# Mutating a nanobody against holo-[acyl-carrier-protein] synthase

The target is holo-[acyl-carrier-protein] synthase from an unclassified Hydrogenobaculum.

Target sequence: MLGIDIIKNIRIAKALERFGYHFLNRVYTEYEINLCKMNVECLSGRFAAKEASIKAFSFLSIRRFSFRDFEVVKSKNGIPELRIKDAYINDFLKAQKLKPFISISHEKEFSVAVCYITKEERIC

Starting nanobody, numbered sequentially along the chain: QVQLVETGGGLVQAGGSLRLSCAASGRTSSIYLMAWFRQAPGTEREFVALIFRRNNTFYADSVKGRFVISRDNDKNMAYLQMNSLKSEDTAIYYCGARIRYDVSSLISASNYDYWGQGTQVTVSS

In silico complex, binder last:
Amino acid sequence: MLGIDIIKNIRIAKALERFGYHFLNRVYTEYEINLCKMNVECLSGRFAAKEASIKAFSFLSIRRFSFRDFEVVKSKNGIPELRIKDAYINDFLKAQKLKPFISISHEKEFSVAVCYITKEERIC
Amino acid sequence: QVQLVETGGGLVQAGGSLRLSCAASGRTSSIYLMAWFRQAPGTEREFVALIFRRNNTFYADSVKGRFVISRDNDKNMAYLQMNSLKSEDTAIYYCGARIRYDVSSLISASNYDYWGQGTQVTVSS
């Protein structure tokens, strides 16, 4: 399952101006807000990653997803990783042996993200 | 061009309050974002608070709940009400302004177009 999203970074800047913390709290977790520290590119990349994740997870036909079902964390290596906030979805992925991956890229005006859901390795 | 002048700094005891003012002059109608930064000796300028033209605000975690930024667009003024002051708040406080939208960090001092000369705030004991 594959989802992709692209966003103009300025769209996030305008949302911050118009809606302030209301926008931030509706889209991002407290972890993500603290990590990005009002860096528009950081927020935009996570917005795109969450949209891509919503699109990829819609192929599973389980339910509708929202931005706050997902959290983009920073691994020990500094690499963005997707964390699922919903226990039922985590249980479903475990039962189906599915693992989501994300990647985020930036060009000055844009952020693009992909979410790829694949079968886990079966070595064991 | 935009010119910024800070006033209202001074010496205050811990737990006290001060109100800083930033007067803007020149092409002030183009200012969309104003902010307060501070700099203690031996440190870089650190973000304190920002306010958009539409009055949405954001604060550094270290000042949340204690400081209030406000703006009077008709008078071209920005204010920083500082309450429950701590010795760690001792610094030179700078007013900064941004003219254009861009996608850079809103809390990085390098992304602000205009600066005032600063006003000293000293919190004793």
């Amino acid at each position: 399952m594959l989802g992709i999203d692209i966003i103009k970074n300025i769209r996030i800047a305008k949302a911050l101006e118009r809606f302030g913390y209301h926008f931030l709290n509706r889209v991002y977790t407290e972890y993500e807000i603290n990590l990005c520290k009002m860096n528009v590119e950081c927020l935009s990349g996570r917005f795109a990653a969450k949209e891509a994740s919503i699109k990829a997870f819609s192929f599973l036909s389980i339910r509708r997803f929202s931005f706050r079902d997902f959290e983009v964390v920073k691994s020990k290596n500094g690499i963005p990783e997707l964390r699922i906030k919903d226990a039922y979805i985590n249980d479903f992925l475990k039962a189906q042996k599915l693992k989501p991956f994300i990647s985020i890229s930036h060009e000055k005006e844009f952020s693009v993200a992909v979410c790829y859901i694949t079968k886990e390795e079966r070595i064991c | 061009q935009v010119q910024l002048v800070e006033t209202g700094g001074g010496l205050v005891q811990a737990g006290g309050s001060l109100r800083l003012s930033c007067a803007a002059s020149g092409r002030t109608s183009s200012i969309y974002l104003m902010a307060w930064f501070r700099q203690a000796p031996g440190t870089e300028r650190e973000f304190v608070a920002l306010i958009f033209r539409r009055n949405n605000t954001f604060y550094a975690d270290s000042v949340k709940g204690r400081f209030v930024i406000s703006r009077d667009n008709d008078k071209n003024m920005a204010y920083l009400q500082m309450n429950s002051l701590k010795s760690e708040d001792t610094a030179i406080y700078y007013c900064g302004a941004r003219i254009r939208y861009d996608v850079s960090s809103l809390i990085s001092a390098s992304n602000y177009d205009y600066w005032g000369q600063g006003t000293q705030v000293t919190v004793s004991s």

All the structures and outcomes described here are computed predictions, and none comes from an experiment.

## 1. F58→Y/V103→S/L106→F

In the starting nanobody, our first baseline, F58 in CDR2 rests against target G20, Y21, L24 and M38. In CDR3, V103 touches target N9 and I10, while L106 contacts target M38 and shares a backbone hydrogen bond with it.

The design ranks about level with the baseline, so the mutations are not kept. Y58 trades target G20 and L24 for K37, and S103 trades target I10 for V40. F106 loses the hydrogen bond but spreads over target A13, L16, M38 and V40. These gains and losses may cancel.

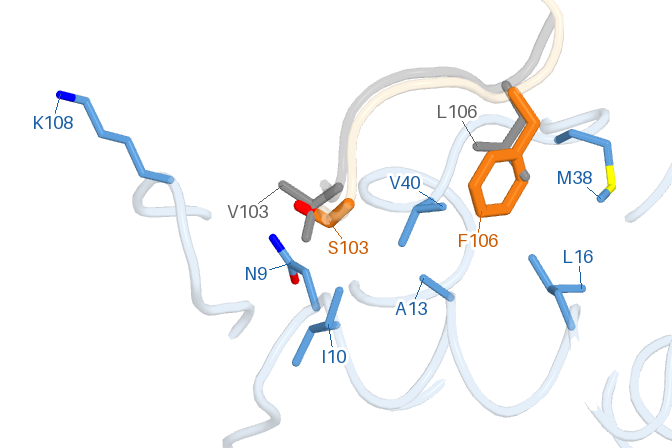
V103→S and L106→F near target N9, I10, M38 and V40, with old side chains gray, new ones orange and target residues blue. These views use one predicted model apiece and draw its polar contacts as dashes; the description keeps to bonds found in a majority of the models.

## 2. F52→D

The ring of F52, in CDR2, lies against target L16 and E17. Replacing it with aspartate is predicted to impair binding severely, and the nanobody can no longer be placed reliably. The likely cost is a lost hydrophobic contact, compounded by a negative charge beside target E17. F52 stays.

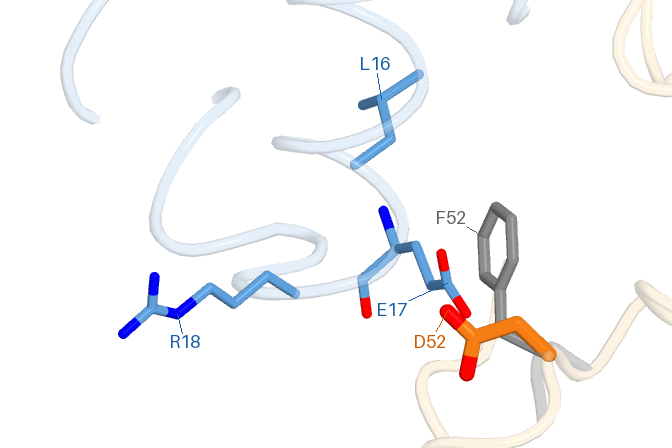
F52→D overlaid on the baseline pose, with target L16, E17 and R18.

## 3. F52→L/N56→Y/Y101→Q

Two mutations accompany the change at F52. N56 in CDR2 hydrogen-bonds to the backbone of target E17 and R18 and touches G20. Y101 in CDR3 contacts target I10 and hydrogen-bonds to E17.

This design ranks far worse and is dropped. It has no dependable pose to inspect. Tyrosine may be too bulky to replace asparagine against the target backbone, but losing either original aromatic ring could also matter.

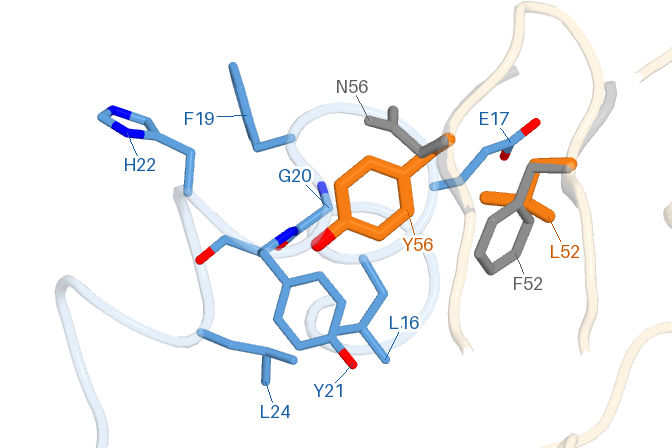
N56→Y and F52→L overlaid on the baseline pose, near target L16, E17, G20 and Y21.

## 4. D102→T

D102 in CDR3 only grazes target I10 and A13. With threonine here, the predicted effect is positive, and the design becomes the baseline.

T102 makes just a glancing contact with target V40, but nanobody Y32 in CDR1 gains a hydrogen bond to the backbone of target A13. The benefit may be indirect: removing a charge beside a nonpolar patch could let the loops settle more comfortably.

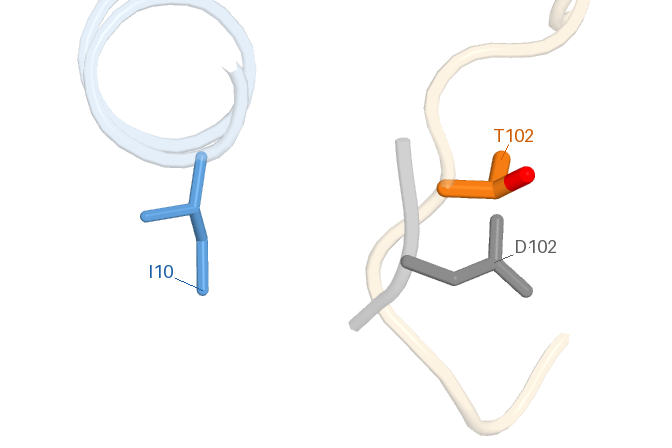
D102→T beside target I10.

## 5. Y32→W/F58→R/Y101→F

Y32 now bonds to target A13 and touches E17. F58 covers the patch around target Y21 and L24, while Y101 lies along target I10, A13 and K14 and hydrogen-bonds to E17.

The predicted effect is strongly negative, so the baseline stands. No convincing complex emerges. Charged arginine may suit the largely nonpolar patch poorly, or tryptophan may crowd the target helix, but the mutations cannot be judged separately here.

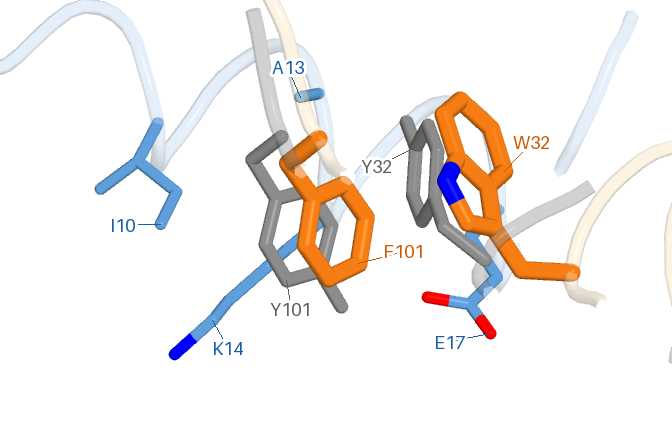
Y101→F and Y32→W with target I10, A13, K14 and E17.

## 6. N56→E/F58→V/T102→N

N56 bonds to the backbone of target E17 and R18, F58 spans the neighboring hydrophobic patch, and T102 brushes target V40.

Together, these mutations are predicted to impair binding greatly and are discarded. The pose is uncertain, but the chemistry suggests two problems: glutamate lacks asparagine's hydrogen-bond donor, and valine covers much less surface than phenylalanine.

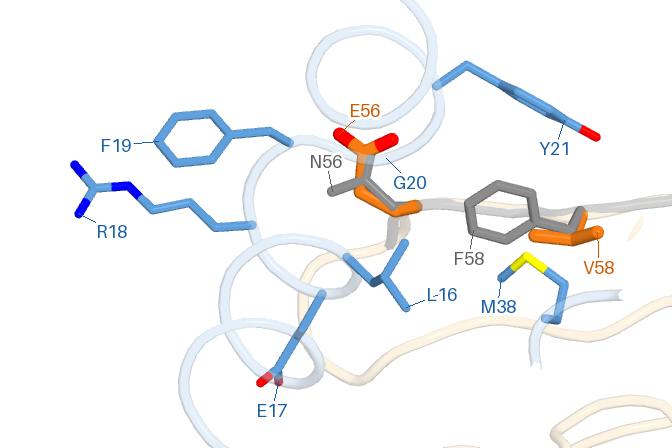
N56→E and F58→V overlaid on the baseline pose, near target E17, R18, Y21 and M38.

## 7. N56→D/S104→D/L106→K

All three original residues hydrogen-bond to the target backbone: N56 at E17 and R18, S104 at V40, and L106 at M38. The leucine also nestles against target M38 and V40.

The variant ranks far worse, has no reliable pose and is set aside. Aspartate at 56 cannot donate a side-chain hydrogen bond, and lysine at 106 brings charge to a greasy surface. Either could contribute, as could the new charge at 104.

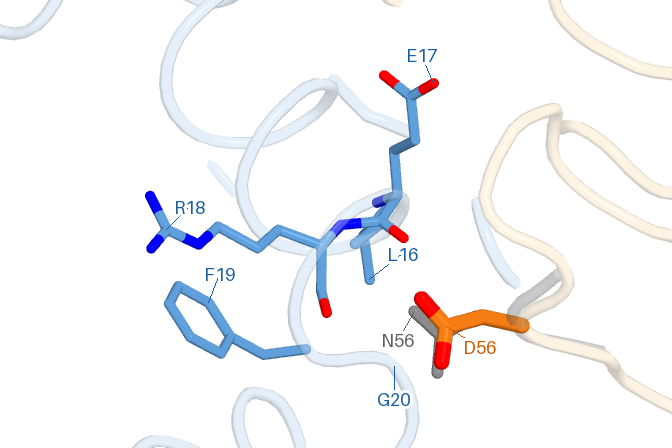
N56→D overlaid on the baseline pose, beside target L16 through G20.

## 8. T57→R

T57 in CDR2 makes only marginal contact with target Y21. Arginine leaves the ranking essentially unchanged and is not adopted. It makes the same faint contact, suggesting that this side chain points mostly away from the interface.

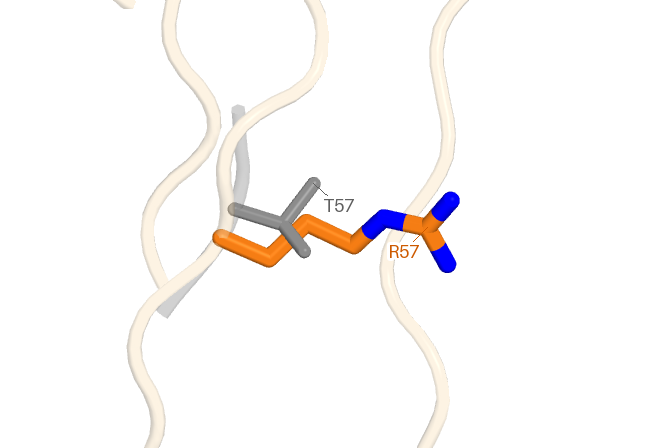
T57→R, with no target residue near enough to draw.

## 9. Y101→F/L106→Y/I107→Q

Y101 runs along target I10, A13 and K14, with its hydrogen bond to E17. Further along CDR3, L106 meets target M38 and V40, and I107 leans on target K37 and M38.

This combination is predicted to improve binding, and all three mutations enter the baseline. F101 touches the same target residues without the hydrogen bond, so that bond appears dispensable. Y106 still contacts target M38 and V40 but loses its backbone bond, and Q107 only skims target K37.

Elsewhere, N56 gains target F19 and V103 gains target V40, while Y32 loses its contacts and F52 loses target L16. These mixed changes do not readily explain the improvement.

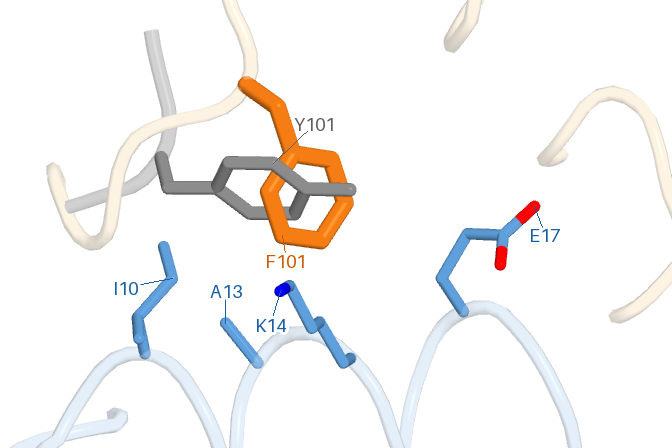
Y101→F against target I10, A13, K14 and E17.

## 10. R54→N

R54 in CDR2 forms a salt bridge with target E17 and also lies against target R18, despite their like charges. Asparagine here has a large negative predicted effect, so arginine is retained.

N54 hydrogen-bonds to the backbone of target E17, but the salt bridge is gone. That charge pair, along with arginine's long contact surface, probably outweighs any repulsion from target R18.

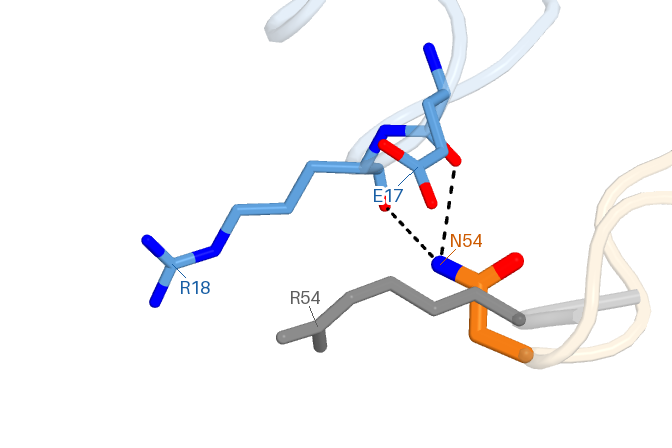
R54→N beside target E17 and R18.

## 11. R53→N/R54→E/V103→Y

R53 sits at the fringe of target E17, R54 makes the salt bridge to it, and V103 contacts target N9, I10 and V40.

The design ranks much worse than the baseline and is not kept. N53 has no persistent contact, while E54 puts an acid against target E17. Y103 touches target N9, I10, K108 and E109 and adds a backbone bond with target E41. Given design 10, the lost salt bridge is a plausible cause, though it is not isolated here.

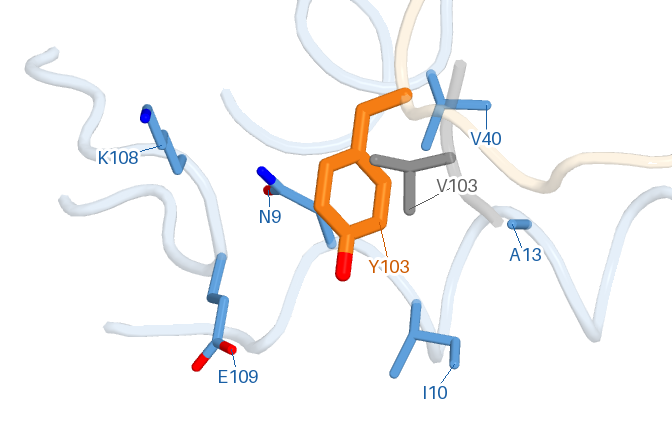
V103→Y among target N9, I10, V40, K108 and E109.

## 12. F52→I/N56→Y/Y106→F

In this baseline, F52 touches target E17 and M38. N56 holds its bonds to the target backbone alongside F19 and G20, and Y106 covers target M38 and V40.

Predicted binding is sharply impaired, and the mutations are rejected. No trustworthy pose remains. As in design 3, an aliphatic residue at 52 accompanies tyrosine at 56, which points toward CDR2 without showing which change matters more.

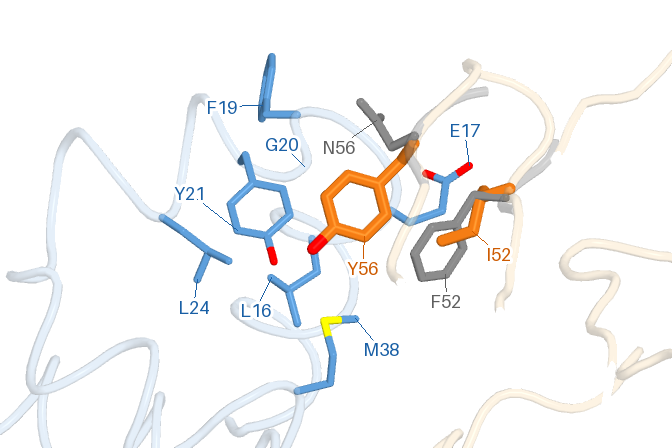
N56→Y and F52→I overlaid on the baseline pose, near target L16, E17, G20 and M38.

## 13. V103→P

V103 sits among target N9, I10 and V40. The predicted effect of proline is neutral, and the baseline keeps valine.

P103 contacts the same residues, and neighboring S104 regains its backbone bond with target V40, while F101 loses touch with target E17. The loop seems to tolerate proline's rigidity without profiting from it.

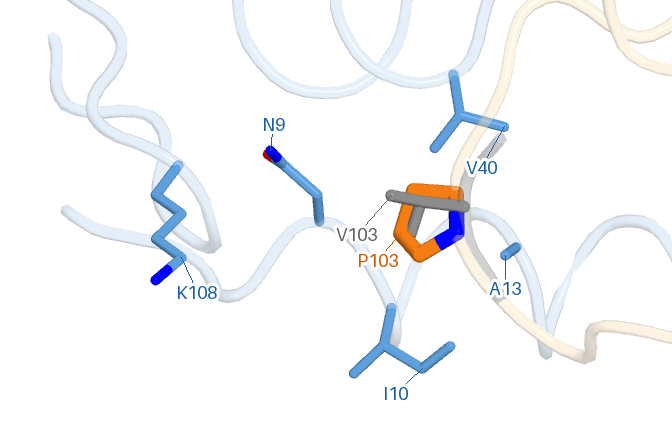
V103→P near target N9, I10 and V40.

## 14. F52→L/F58→Y/T102→H

F52 contacts target E17 and M38, F58 covers target G20, Y21, L24 and M38, and T102 lightly brushes target I10 and A13.

Ranking far worse, this design is also left behind, with its placement unresolved. Tyrosine at 58 was tolerated in design 1, whereas every design lacking F52 fares badly. Losing that ring is therefore the leading suspect, although histidine at 102 may contribute.

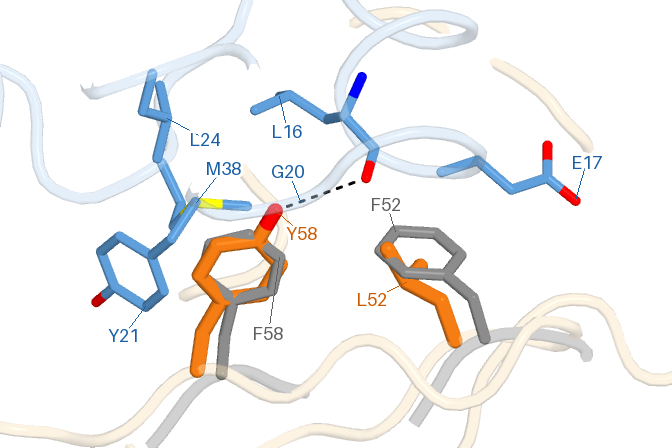
F58→Y and F52→L with target L16, E17, Y21, L24 and M38.

## 15. V103→S/S105→N/D113→A

All three positions belong to CDR3. V103 touches target N9, I10 and V40, while neither S105 nor D113 has a lasting target contact in the baseline.

The design ranks better, and its mutations are kept. S103 retains target N9 and V40, N105 reaches target N39, and A113 remains without a steady partner. S104 recovers its backbone bond to target V40, L50 meets target M38, and F52 returns to target L16.

A closer fit along the target's M38–V40 stretch may help. However, the S104 bond also appeared in design 13 without benefit, and no single mutation can take the credit.

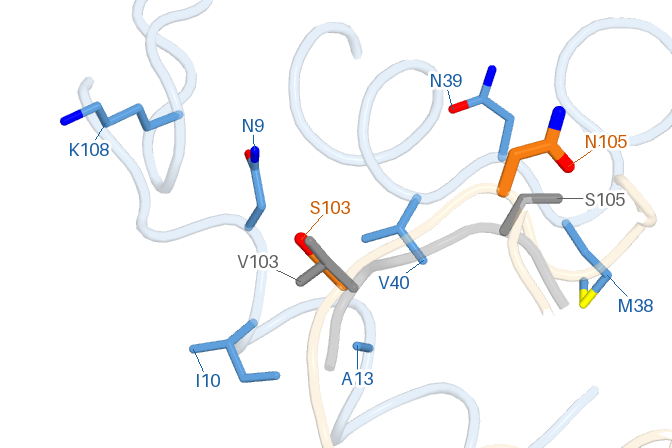
V103→S and S105→N near target N9, I10, M38, N39 and V40.

## What this target wants from a binder

Design 15 is the best overall and ranks far better than the start, with a confidently predicted interface. It carries Y101→F/D102→T/V103→S/S105→N/L106→Y/I107→Q/D113→A.

Final sequence: QVQLVETGGGLVQAGGSLRLSCAASGRTSSIYLMAWFRQAPGTEREFVALIFRRNNTFYADSVKGRFVISRDNDKNMAYLQMNSLKSEDTAIYYCGARIRFTSSNYQSASNYAYWGQGTQVTVSS

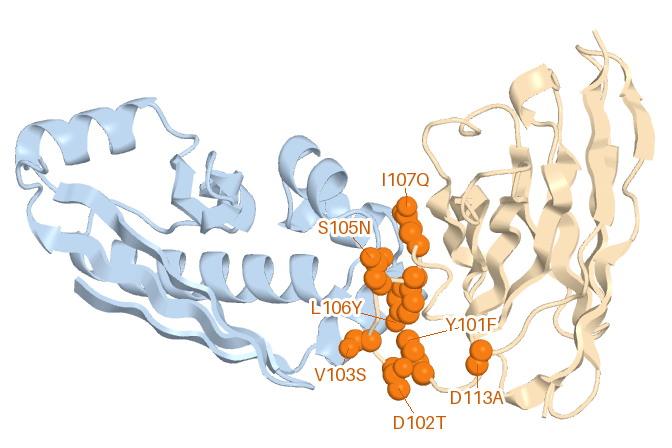
The final complex, with the target pale blue, the nanobody pale orange and side chains that differ from the start as orange spheres.

The predictions favor keeping the CDR2 contacts intact. That means an aromatic F52 against target L16 and E17, and a positive R54 paired with target E17, both supported by single mutations. Combined mutations also suggest keeping N56 as a compact hydrogen-bond donor to the target backbone, and an aromatic ring at 58 over target Y21 and M38.

In CDR3, they favor a ring at 101 along target I10, A13 and K14, threonine over aspartate at 102, and a large uncharged residue at 106 against target M38 and V40. Small side chains are accepted at 103. Backbone bonds from S104 and Y106 fasten the loop to target V40 and M38, and framework D61 adds a salt bridge to target K37.

The clearest things to avoid are an acid at 52 and the loss of arginine at 54. Aliphatic residues at 52, bulky or acidic ones at 56, and charges at 58 or 106 also look unfavorable in the predictions, though they appear only alongside other mutations.